# Fitting an antibody to the helices of an HPt domain

The starting design was an antibody Fv, a paired heavy and light variable domain, set against a mostly helical face of an HPt domain-containing protein from Bacteroidota. All the structures and binding effects described here came from computer prediction, and none from a laboratory test.

Target: MQQEFKHVDISFLKNMTSDDPLIMSEIIQLFKMEVPKYLHDIYLHLNSKNWNELSAAAHKAKSSFALMGINESVSNLKDLEIKSKNQIEIETFTSLVQNIERVYHEAMKELEPLI

Starting design: VH: EVQLVQSGPELKKPGASVKVSCKASGYTFTGYIMNWVRQAPGQGLEWMGWIFMSFGLLTYADDFKGRFVFSLDTSVSTAYLQISSLKAEDTAVYYCERMTPDSNWGQGTLVTVSS VL: DIQVTQSPSSLSASVGDRVTITCITSTDIKKVLNWYQQKPGKVPKLLISGASNLNPGVPSRFSGSGSGTDFTLTISSLQPEDVATYYCLQLYRDPFTFGQGTKVEIK

Predicted starting complex, target first:
């Protein structure tokens, strides 16, 4: 453990994996592989203005971020899910999605040493 | 202002290779999907695949798996399409298209393959 | 793969006519369908996203409707500058699939 985790709840992740480094590495690698696909779907539906599908994509991505204890992103994805389903505050969606992507990249820098 | 500028026309013999470039300007390099689209002379539009520029995540339509390779160089905001073992039926205009709310198309690159 | 059948393949109409172009998909794609216009010798241009959302700068005589498997592009009053080939694209699932195109001409 080199550095304070700004985005990742490392205690949650250690508890979930029983502090097994091989299990932790596998779960982080799964997160790294899957989230880019979720972000692709989120951008696809944002750009094509498919609000119901955007809501569904945000919903799918929440569990991956929740598993890593990235609570800021879980909150933003929940906000995106609800607002896109109800088609409210649409002008905020681009910045919400860009923030989720930024936090993903920053969180991966925190997680890379544990792979 | 978003602008996609593709490399110039190519005249090639069967069996050669070609690399088409698509340079983007006036954009952030994160969060967009680049489609590649083919149009053979007198024919309709044919989707070849996409590349998700932030992650290099990509997919190809079945007919384009193998000899067609998408790549990117984020340092110069440029996407590439490489076609190896060129065949006469590869003669077409090749477009890059940035998937944003306003959708931006490159001007197209004519690749002519003749024996 | 999701098949997209676009009809008609071509049509000829008078200025002022109502023009209807349809795309039918082999499976439910919700509303995840775009319409493009390609004028002769030009690059394609996005008209409509999400089945019904008119792209900025596109004349209001263009409209889109549909959900599920049946989609329609309508030009309420055809103008000379609307001579083009029109394509739909499903982007719900990979591989994305263009319709075959509809060539619109003025008679």
């Amino acid at each position: 453990m080199q550095q304070e985790f700004k985005h990742v709840d490392i205690s949650f992740l250690k508890n979930m994996t029983s502090d097994d480094p091989l299990i932790m590495s596998e779960i982080i690698q799964l997160f790294k592989m899957e989230v880019p696909k979720y972000l692709h779907d989120i951008y696809l539906h944002l750009n094509s203005k498919n609000w119901n599908e955007l809501s569904a994509a945000a919903h799918k991505a929440k569990s991956s971020f929740a598993l890593m204890g990235i609570n800021e992103s879980v909150s933003n994805l929940k906000d995106l899910e609800i607002k896109s389903k109800n088609q409210i505050e649409i002008e905020t969606f681009t910045s919400l999605v860009q923030n989720i992507e930024r936090v993903y990249h920053e969180a991966m820098k925190e997680l890379e040493p544990l792979i | 202002e978003v602008q996609l500028v593709q490399s110039g026309p190519e005249l090639k013999k069967p069996g050669a290779s070609v690399k088409v470039s698509c340079k983007a300007s006036g954009y952030t390099f994160t969060g967009y999907i680049m489609n590649w689209v083919r149009q053979a002379p007198g024919q309709g539009l044919e989707w070849m695949g996409w590349i998700f520029m932030s992650f290099g995540l990509l997919t190809y339509a079945d007919d384009f798996k193998g000899r067609f390779v998408f790549s990117l160089d984020t340092s110069v905001s440029t996407a590439y399409l490489q076609i190896s073992s060129l065949k006469a039926e590869d003669t077409a205009v090749y477009y890059c298209e940035r998937m944003t709310p306003d959708s931006n198309w490159g001007q197209g690159t004519l690749v002519t393959v003749s024996s | 793969d999701i098949q997209v059948t676009q009809s008609p393949s071509s049509l000829s109409a008078s200025v002022g006519d109502r023009v209807t172009i349809t795309c039918i998909t082999s499976t439910d794609i919700k509303k995840v369908l775009n319409w493009y216009q390609q004028k002769p010798g030009k690059v394609p241009k996005l008209l409509i996203s999400g089945a019904s959302n008119l792209n900025p700068g596109v004349p209001s005589r263009f409209s889109g409707s549909g959900s599920g498997t049946d989609f329609t592009l309508t030009i309420s009053s055809l103008q000379p500058e609307d001579v083009a080939t029109y394509y739909c694209l499903q982007l719900y699932r990979d591989p994305f699939t263009f319709g075959q195109g509809t060539k619109v001409e003025i008679k």

Numbering runs sequentially along each chain, without an antibody scheme. Binder residues are labelled heavy or light, and all others belong to the target.

The heavy chain covered the target helix running from P36 to N47. Heavy I33, W50 and F52 gathered around the target's H40, while heavy F55 reached across to a second helix bearing E101, Y104 and H105. Heavy M99 met light L91 and F96 over the target's L44, and the light chain continued along the stretch from S48 to E53.

A script chose the mutations. Each round was built on and compared with the baseline, the best design up to that point.

## The rim of the site

Round 1 paired heavy L57G with light F96H. The leucine had rested against the target's P36 and K37, and the phenylalanine against its L44. The result was a large predicted loss, and the variant could not be placed reliably on the target. Removing one hydrophobic side chain and making another polar may have weakened two separate patches, though their shares are unknown.

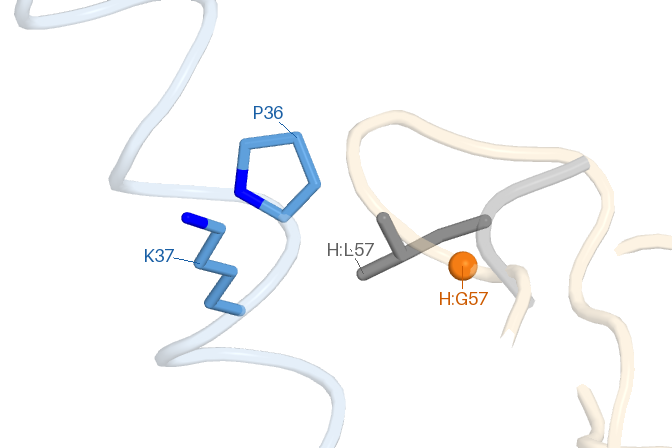
Heavy L57G overlaid on the earlier pose beside P36 and K37, with the old side chain in gray, the new residue in orange and target residues in blue. Here and below, any dashes link polar atoms that lie close in one sampled model; the text follows the consensus of the predictions, so the two can differ.

In round 2, heavy G31T altered a glycine that grazed the target's Y43 and E101, and light Y92W enlarged a ring that brushed its E53. The pair underperformed in silico. Heavy T31 made a backbone hydrogen bond to Y43, light W92 lay against H45 and E53, and heavy Y32 engaged Y43 and Q98. However, heavy I33, F55 and L57 lost touch with L44, E101 and K37 respectively. The added bulk may have bought new contacts at the expense of better ones.

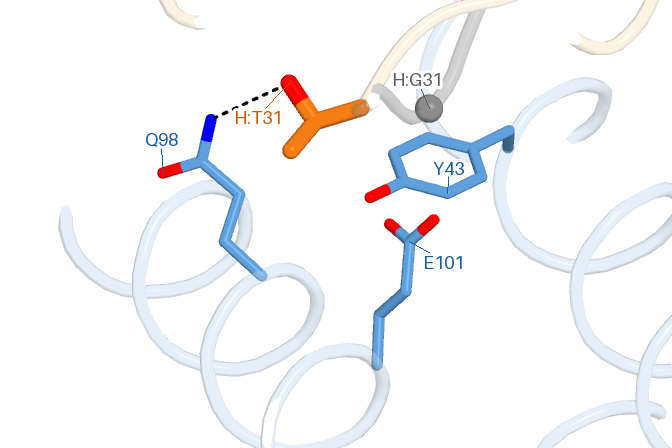
Heavy G31T with the target's Y43, Q98 and E101.

## The helix bearing E101

Round 3 made a single mutation, heavy F55Y, adding a hydroxyl to the ring that touched the target's P36, L39, E101, Y104 and H105. This gave a predicted gain and became the baseline. The tyrosine gave up Y104 but kept the other contacts and formed hydrogen bonds to E101 and H105. Nearby, heavy S54 lost its bond to E101 and heavy T30 met Q98. Tyrosine probably suited this mixed surface by offering a ring to the hydrophobic residues and a hydroxyl to the polar ones.

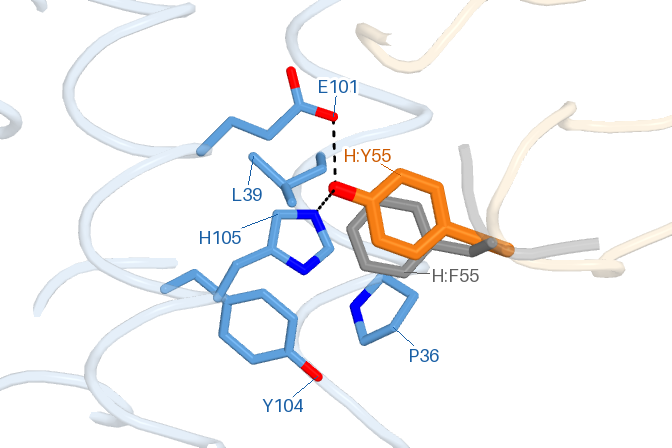
Heavy F55Y among the target's P36, L39, E101, Y104 and H105.

Round 4 combined heavy T30H and light N53I. The threonine had touched the target's Q98, while the asparagine had leaned on K49 and hydrogen-bonded to its backbone. Together they outperformed the baseline in silico, and both were carried forward. Heavy H30 kept Q98 and reached E101 with a hydrogen bond. Light I53 stayed against K49 without the backbone bond, joined there by light S49, while light V32 lost H45. Histidine can donate a hydrogen bond to a carboxylate, and isoleucine can cover the hydrocarbon stem of a lysine, so either might have helped.

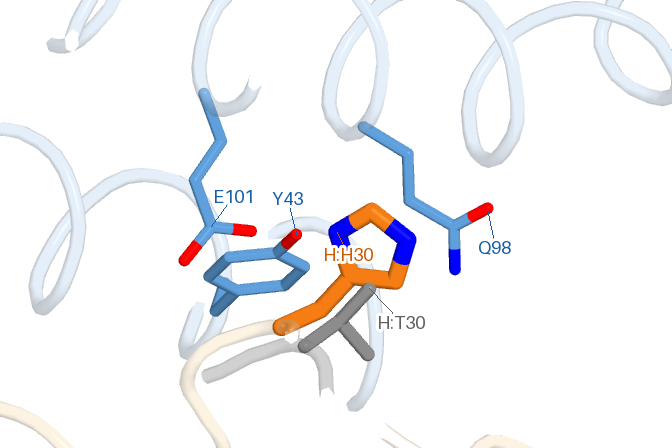
Heavy T30H near the target's Y43, Q98 and E101.

Round 5 brought heavy F29S and heavy S54V, at positions that had no consistent contact with the target. A predicted gain followed, and both mutations entered the baseline. Heavy S29 only skimmed E101 and H105, and heavy V54 still had no regular partner. The contacts did not explain this result.

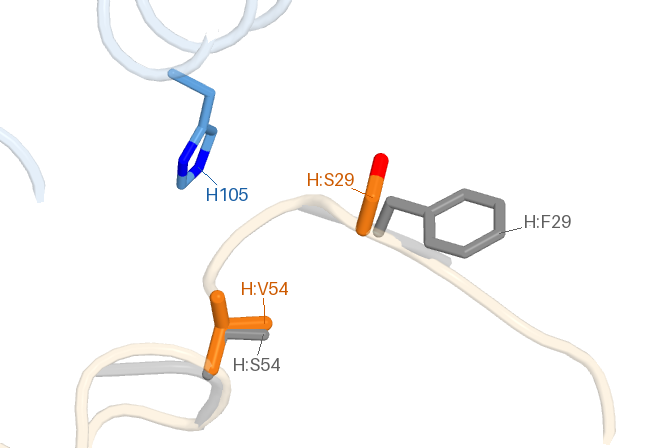
Heavy F29S and S54V, shown with the target's H105.

## The central helix and its neighbors

Round 6 tested heavy F52G with light L91Y. The phenylalanine had sat against the target's L39, H40 and Y43, whereas the leucine now only brushed L44 and S48. The variant underperformed badly in silico and had no dependable binding pose. Deleting the ring probably left a gap over the central helix, and any effect of the larger tyrosine could not be separated from that.

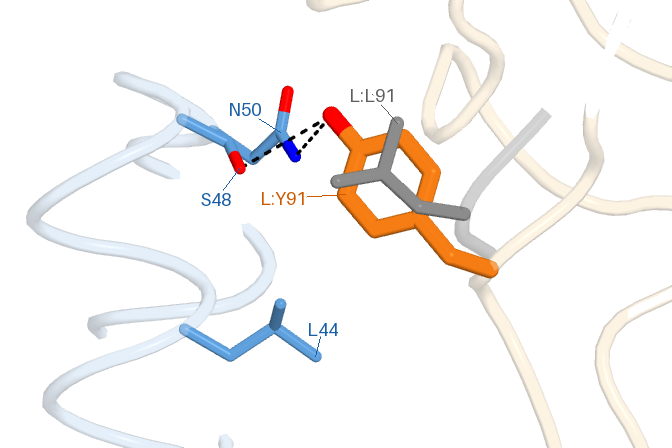
Light L91Y beside the target's L44, S48 and N50.

For round 7, heavy Y55K replaced the tyrosine that spanned the target's P36, L39, E101 and H105, and light L91S shortened the leucine near L44 and S48. The predicted loss was large, with the placement too uncertain to read contacts from. Lysine might seem a natural partner for E101, but its charge could be costly beside P36 and L39. The serine may also have thinned the hydrophobic surroundings of L44.

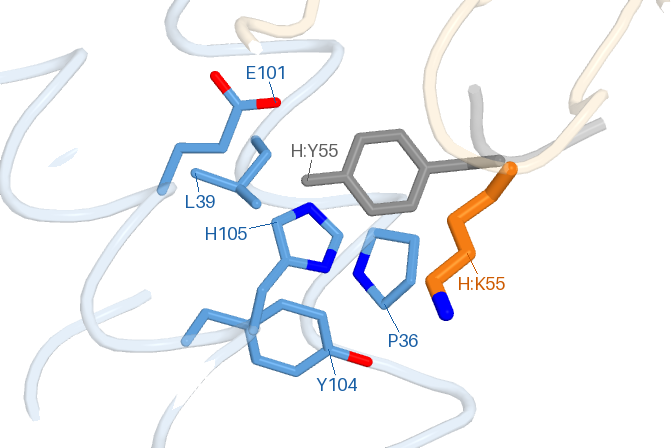
Heavy Y55K with the target's P36, L39, E101, Y104 and H105.

Round 8 restored two starting residues through heavy H30T and heavy Y55F. Both outgoing residues had hydrogen-bonded to the target's E101, and the tyrosine to H105 as well. This design underperformed in silico. Heavy T30 still touched Q98 and E101, heavy F55 regained Y104, and heavy I33 picked up Y43. The hydrogen bonds were gone, however, suggesting that packing alone served this polar patch less well.

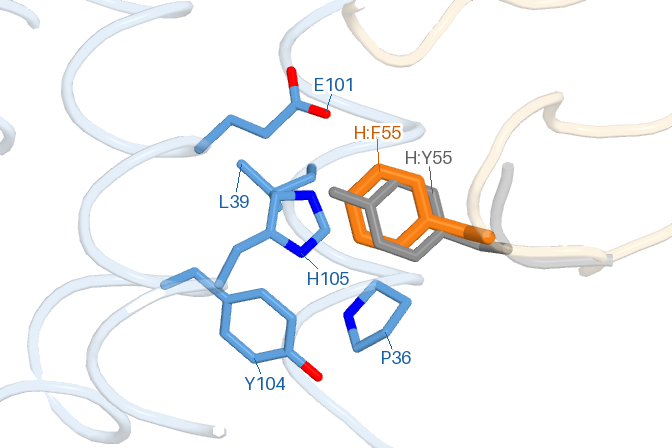
Heavy Y55F against the target's P36, L39, E101, Y104 and H105.

In round 9, heavy Y55W enlarged the ring bonded to the target's E101 and H105. Alongside it, heavy M99T replaced a methionine that covered L44 and made a backbone hydrogen bond to N47. The outcome was a steep predicted loss. The tryptophan touched L39, E101 and H105 but lacked the hydrogen bonds and the P36 contact, while the threonine kept the N47 bond but fell short of L44. Heavy H30 also packed less against E101, and light S49 lost K49. A poorly fitting ring, reduced cover for L44, or both could have been responsible.

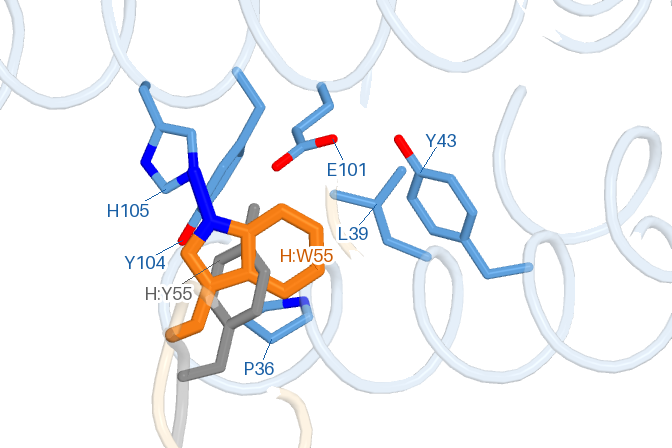
Heavy Y55W with the target's P36, L39, Y43, E101, Y104 and H105.

Round 10 tried heavy F52G alone, removing the ring from the target's L39, H40 and Y43. It underperformed the baseline by a wide margin in silico. The glycine hardly reached H40, and the pose shifted. Heavy L57 moved against H40, heavy H30 lost its packing with E101, and light K30 and V32 both left E53. With one mutation disturbing both ends of the interface, the ring appeared to be seating the whole antibody. Its removal could have been enough to account for round 6.

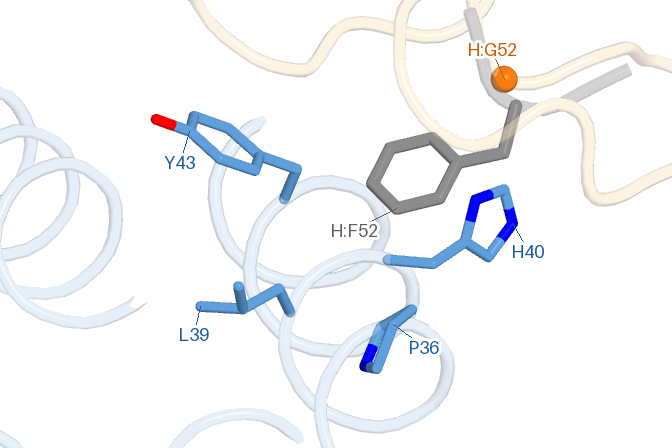
Heavy F52G beside the target's P36, L39, H40 and Y43.

Round 11 put different rings at two positions. Heavy F52H changed the residue over the target's L39, H40 and Y43, and heavy M99F changed the one at L44 and N47. A large predicted loss resulted, and no trustworthy pose emerged. Histidine is smaller and more polar than phenylalanine and may have filled that spot poorly, while a rigid ring may not have fitted where the flexible methionine had.

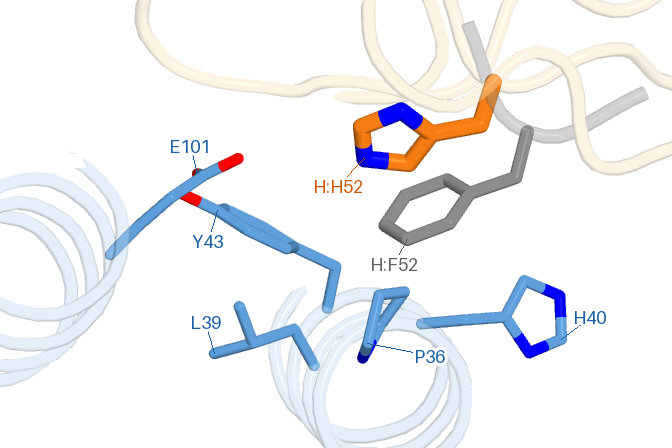
Heavy F52H with the target's P36, L39, H40, Y43 and E101.

## Across both chains

Round 12 joined heavy Y55F, at the tyrosine bonded to the target's E101 and H105, with light K30G, at a lysine lying against E53. The combination produced a predicted loss. Heavy F55 again traded the hydrogen bonds for contact with Y104, light G30 had no lasting contact, and heavy H30 packed less against E101. This agreed with the preference for tyrosine over phenylalanine in round 3, though removing a positive charge beside E53 may have contributed.

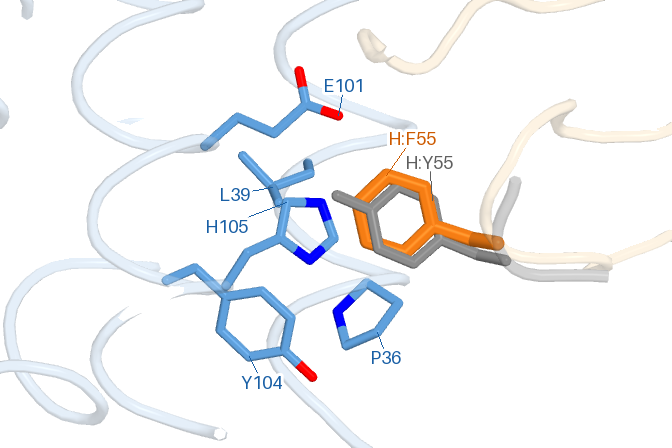
Heavy Y55F and the surrounding target residues P36, L39, E101, Y104 and H105.

The mutations in round 13 were heavy H30T and heavy F52H. The histidine had touched the target's Q98 and E101, and the phenylalanine its L39, H40 and Y43. In silico, the variant underperformed severely, leaving its position on the target uncertain. Both designs carrying heavy H52 had now suffered large losses, which cast suspicion on it, although it was never tested alone.

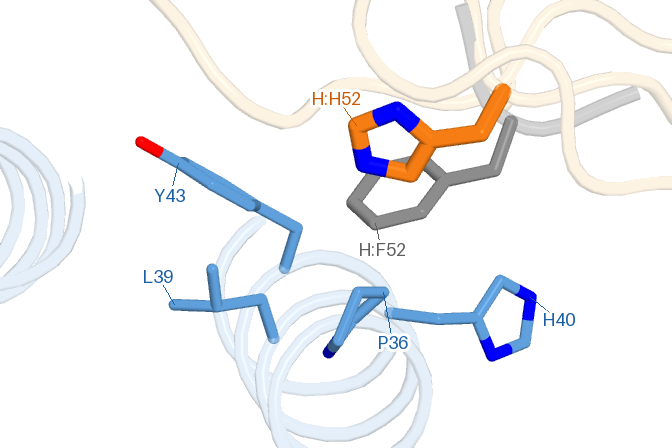
Heavy F52H overlaid on the earlier pose, with the target's P36, L39, H40 and Y43.

## The heavy loops beside H105

Round 14 introduced heavy S29R where the serine had skimmed the target's E101 and H105. Predicted binding was essentially unchanged, so the baseline stayed. The arginine made the same glancing contacts, suggesting that this position lay too far toward the edge for a long, charged side chain to matter.

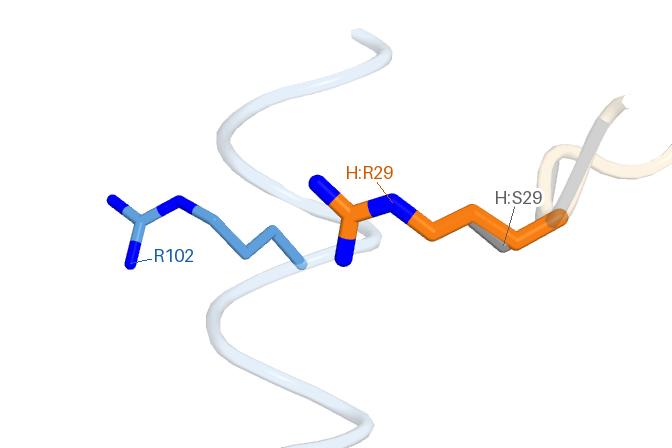
Heavy S29R with the target's R102.

In round 15, heavy Y55G removed the side chain that touched the target's P36 and L39 and bonded to E101 and H105. The variant came out about level in silico and was not adopted. The glycine only grazed P36, and heavy H30 lost E101, but heavy V54 now met P36 and E101, and heavy I33 reached Y43. The valine seemingly took over part of the vacated surface. Tyrosine was therefore preferred to phenylalanine without being indispensable, at least with this neighbor available.

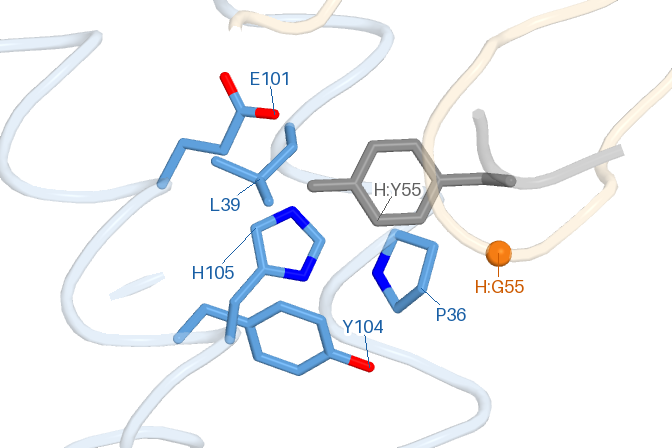
Heavy Y55G with the target's P36, L39, E101, Y104 and H105.

## Along the stretch from H40 to E53

Round 16 combined heavy I33K, at an isoleucine touching the target's H40 and L44, with light V32I, at a valine touching N50 and E53. The design underperformed sharply in silico and yielded no credible pose. Burying a charge near L44 seemed the likelier cause, but the extra bulk of light I32 could not be ruled out.

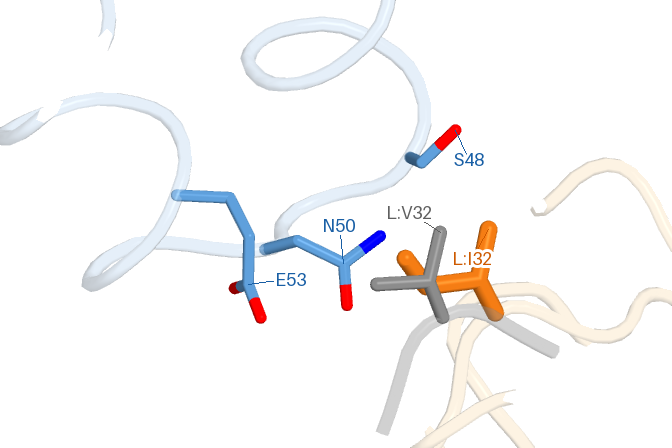
Light V32I near the target's S48, N50 and E53.

Round 17 made heavy G31L and heavy T100I. The glycine's backbone had hydrogen-bonded to the target's E101, and the threonine had lightly touched N47. This was a large predicted loss, with no reliable placement. As in round 2, a side chain at heavy 31 may have crowded a close approach to the target, though each attempt included a second mutation.

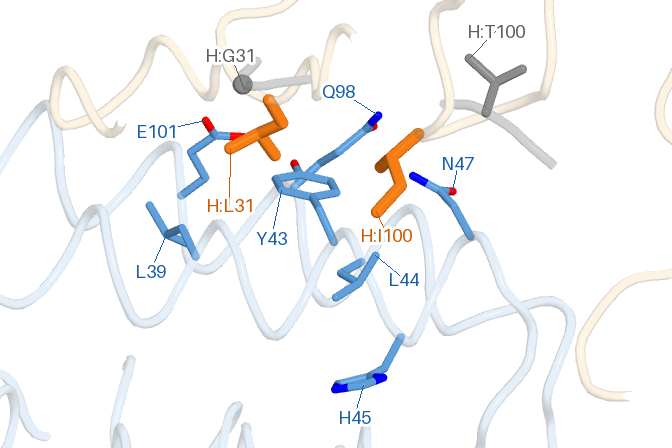
Heavy G31L and T100I overlaid on the earlier pose, with the target's L39, Y43, L44, H45, N47, Q98 and E101.

## What this target wants

The best design was the baseline set in round 5, carrying heavy F29S, T30H, S54V and F55Y together with light N53I. It far outperformed the starting design in silico, and its interface was predicted with confidence.

Final design: VH: EVQLVQSGPELKKPGASVKVSCKASGYTSHGYIMNWVRQAPGQGLEWMGWIFMVYGLLTYADDFKGRFVFSLDTSVSTAYLQISSLKAEDTAVYYCERMTPDSNWGQGTLVTVSS VL: DIQVTQSPSSLSASVGDRVTITCITSTDIKKVLNWYQQKPGKVPKLLISGASILNPGVPSRFSGSGSGTDFTLTISSLQPEDVATYYCLQLYRDPFTFGQGTKVEIK

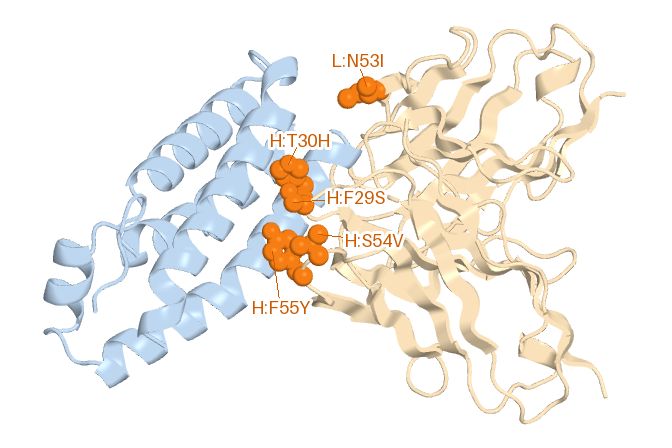
The final complex, with the target in pale blue, the binder in pale orange and side chains that differ from the start as orange spheres.

The predictions favored hydrophobic cover along the target's central helix. The clearest case was heavy F52, a nonpolar ring over L39, H40 and Y43, with heavy W50 beside it. Heavy I33, heavy M99 and light F96 surrounded L44, and heavy L57 covered P36 and K37, although the evidence for these came only from paired mutations.

At the target's E101 and H105, the predictions favored hydrogen-bonding partners: heavy Y55, heavy H30 and the backbone of heavy G31. The ring at heavy 55 could be spared with heavy V54 next door, and heavy 29 accepted serine or arginine. At the other end, the favored design placed light I53 against K49, light G50 in a backbone bond with S48, and light K30 and V32 beside E53.

The predictions argued most directly against removing the ring at heavy 52. More tentatively, they discouraged histidine there, polar or charged replacements around the target's L44, added bulk at heavy 31, and lysine or tryptophan at heavy 55.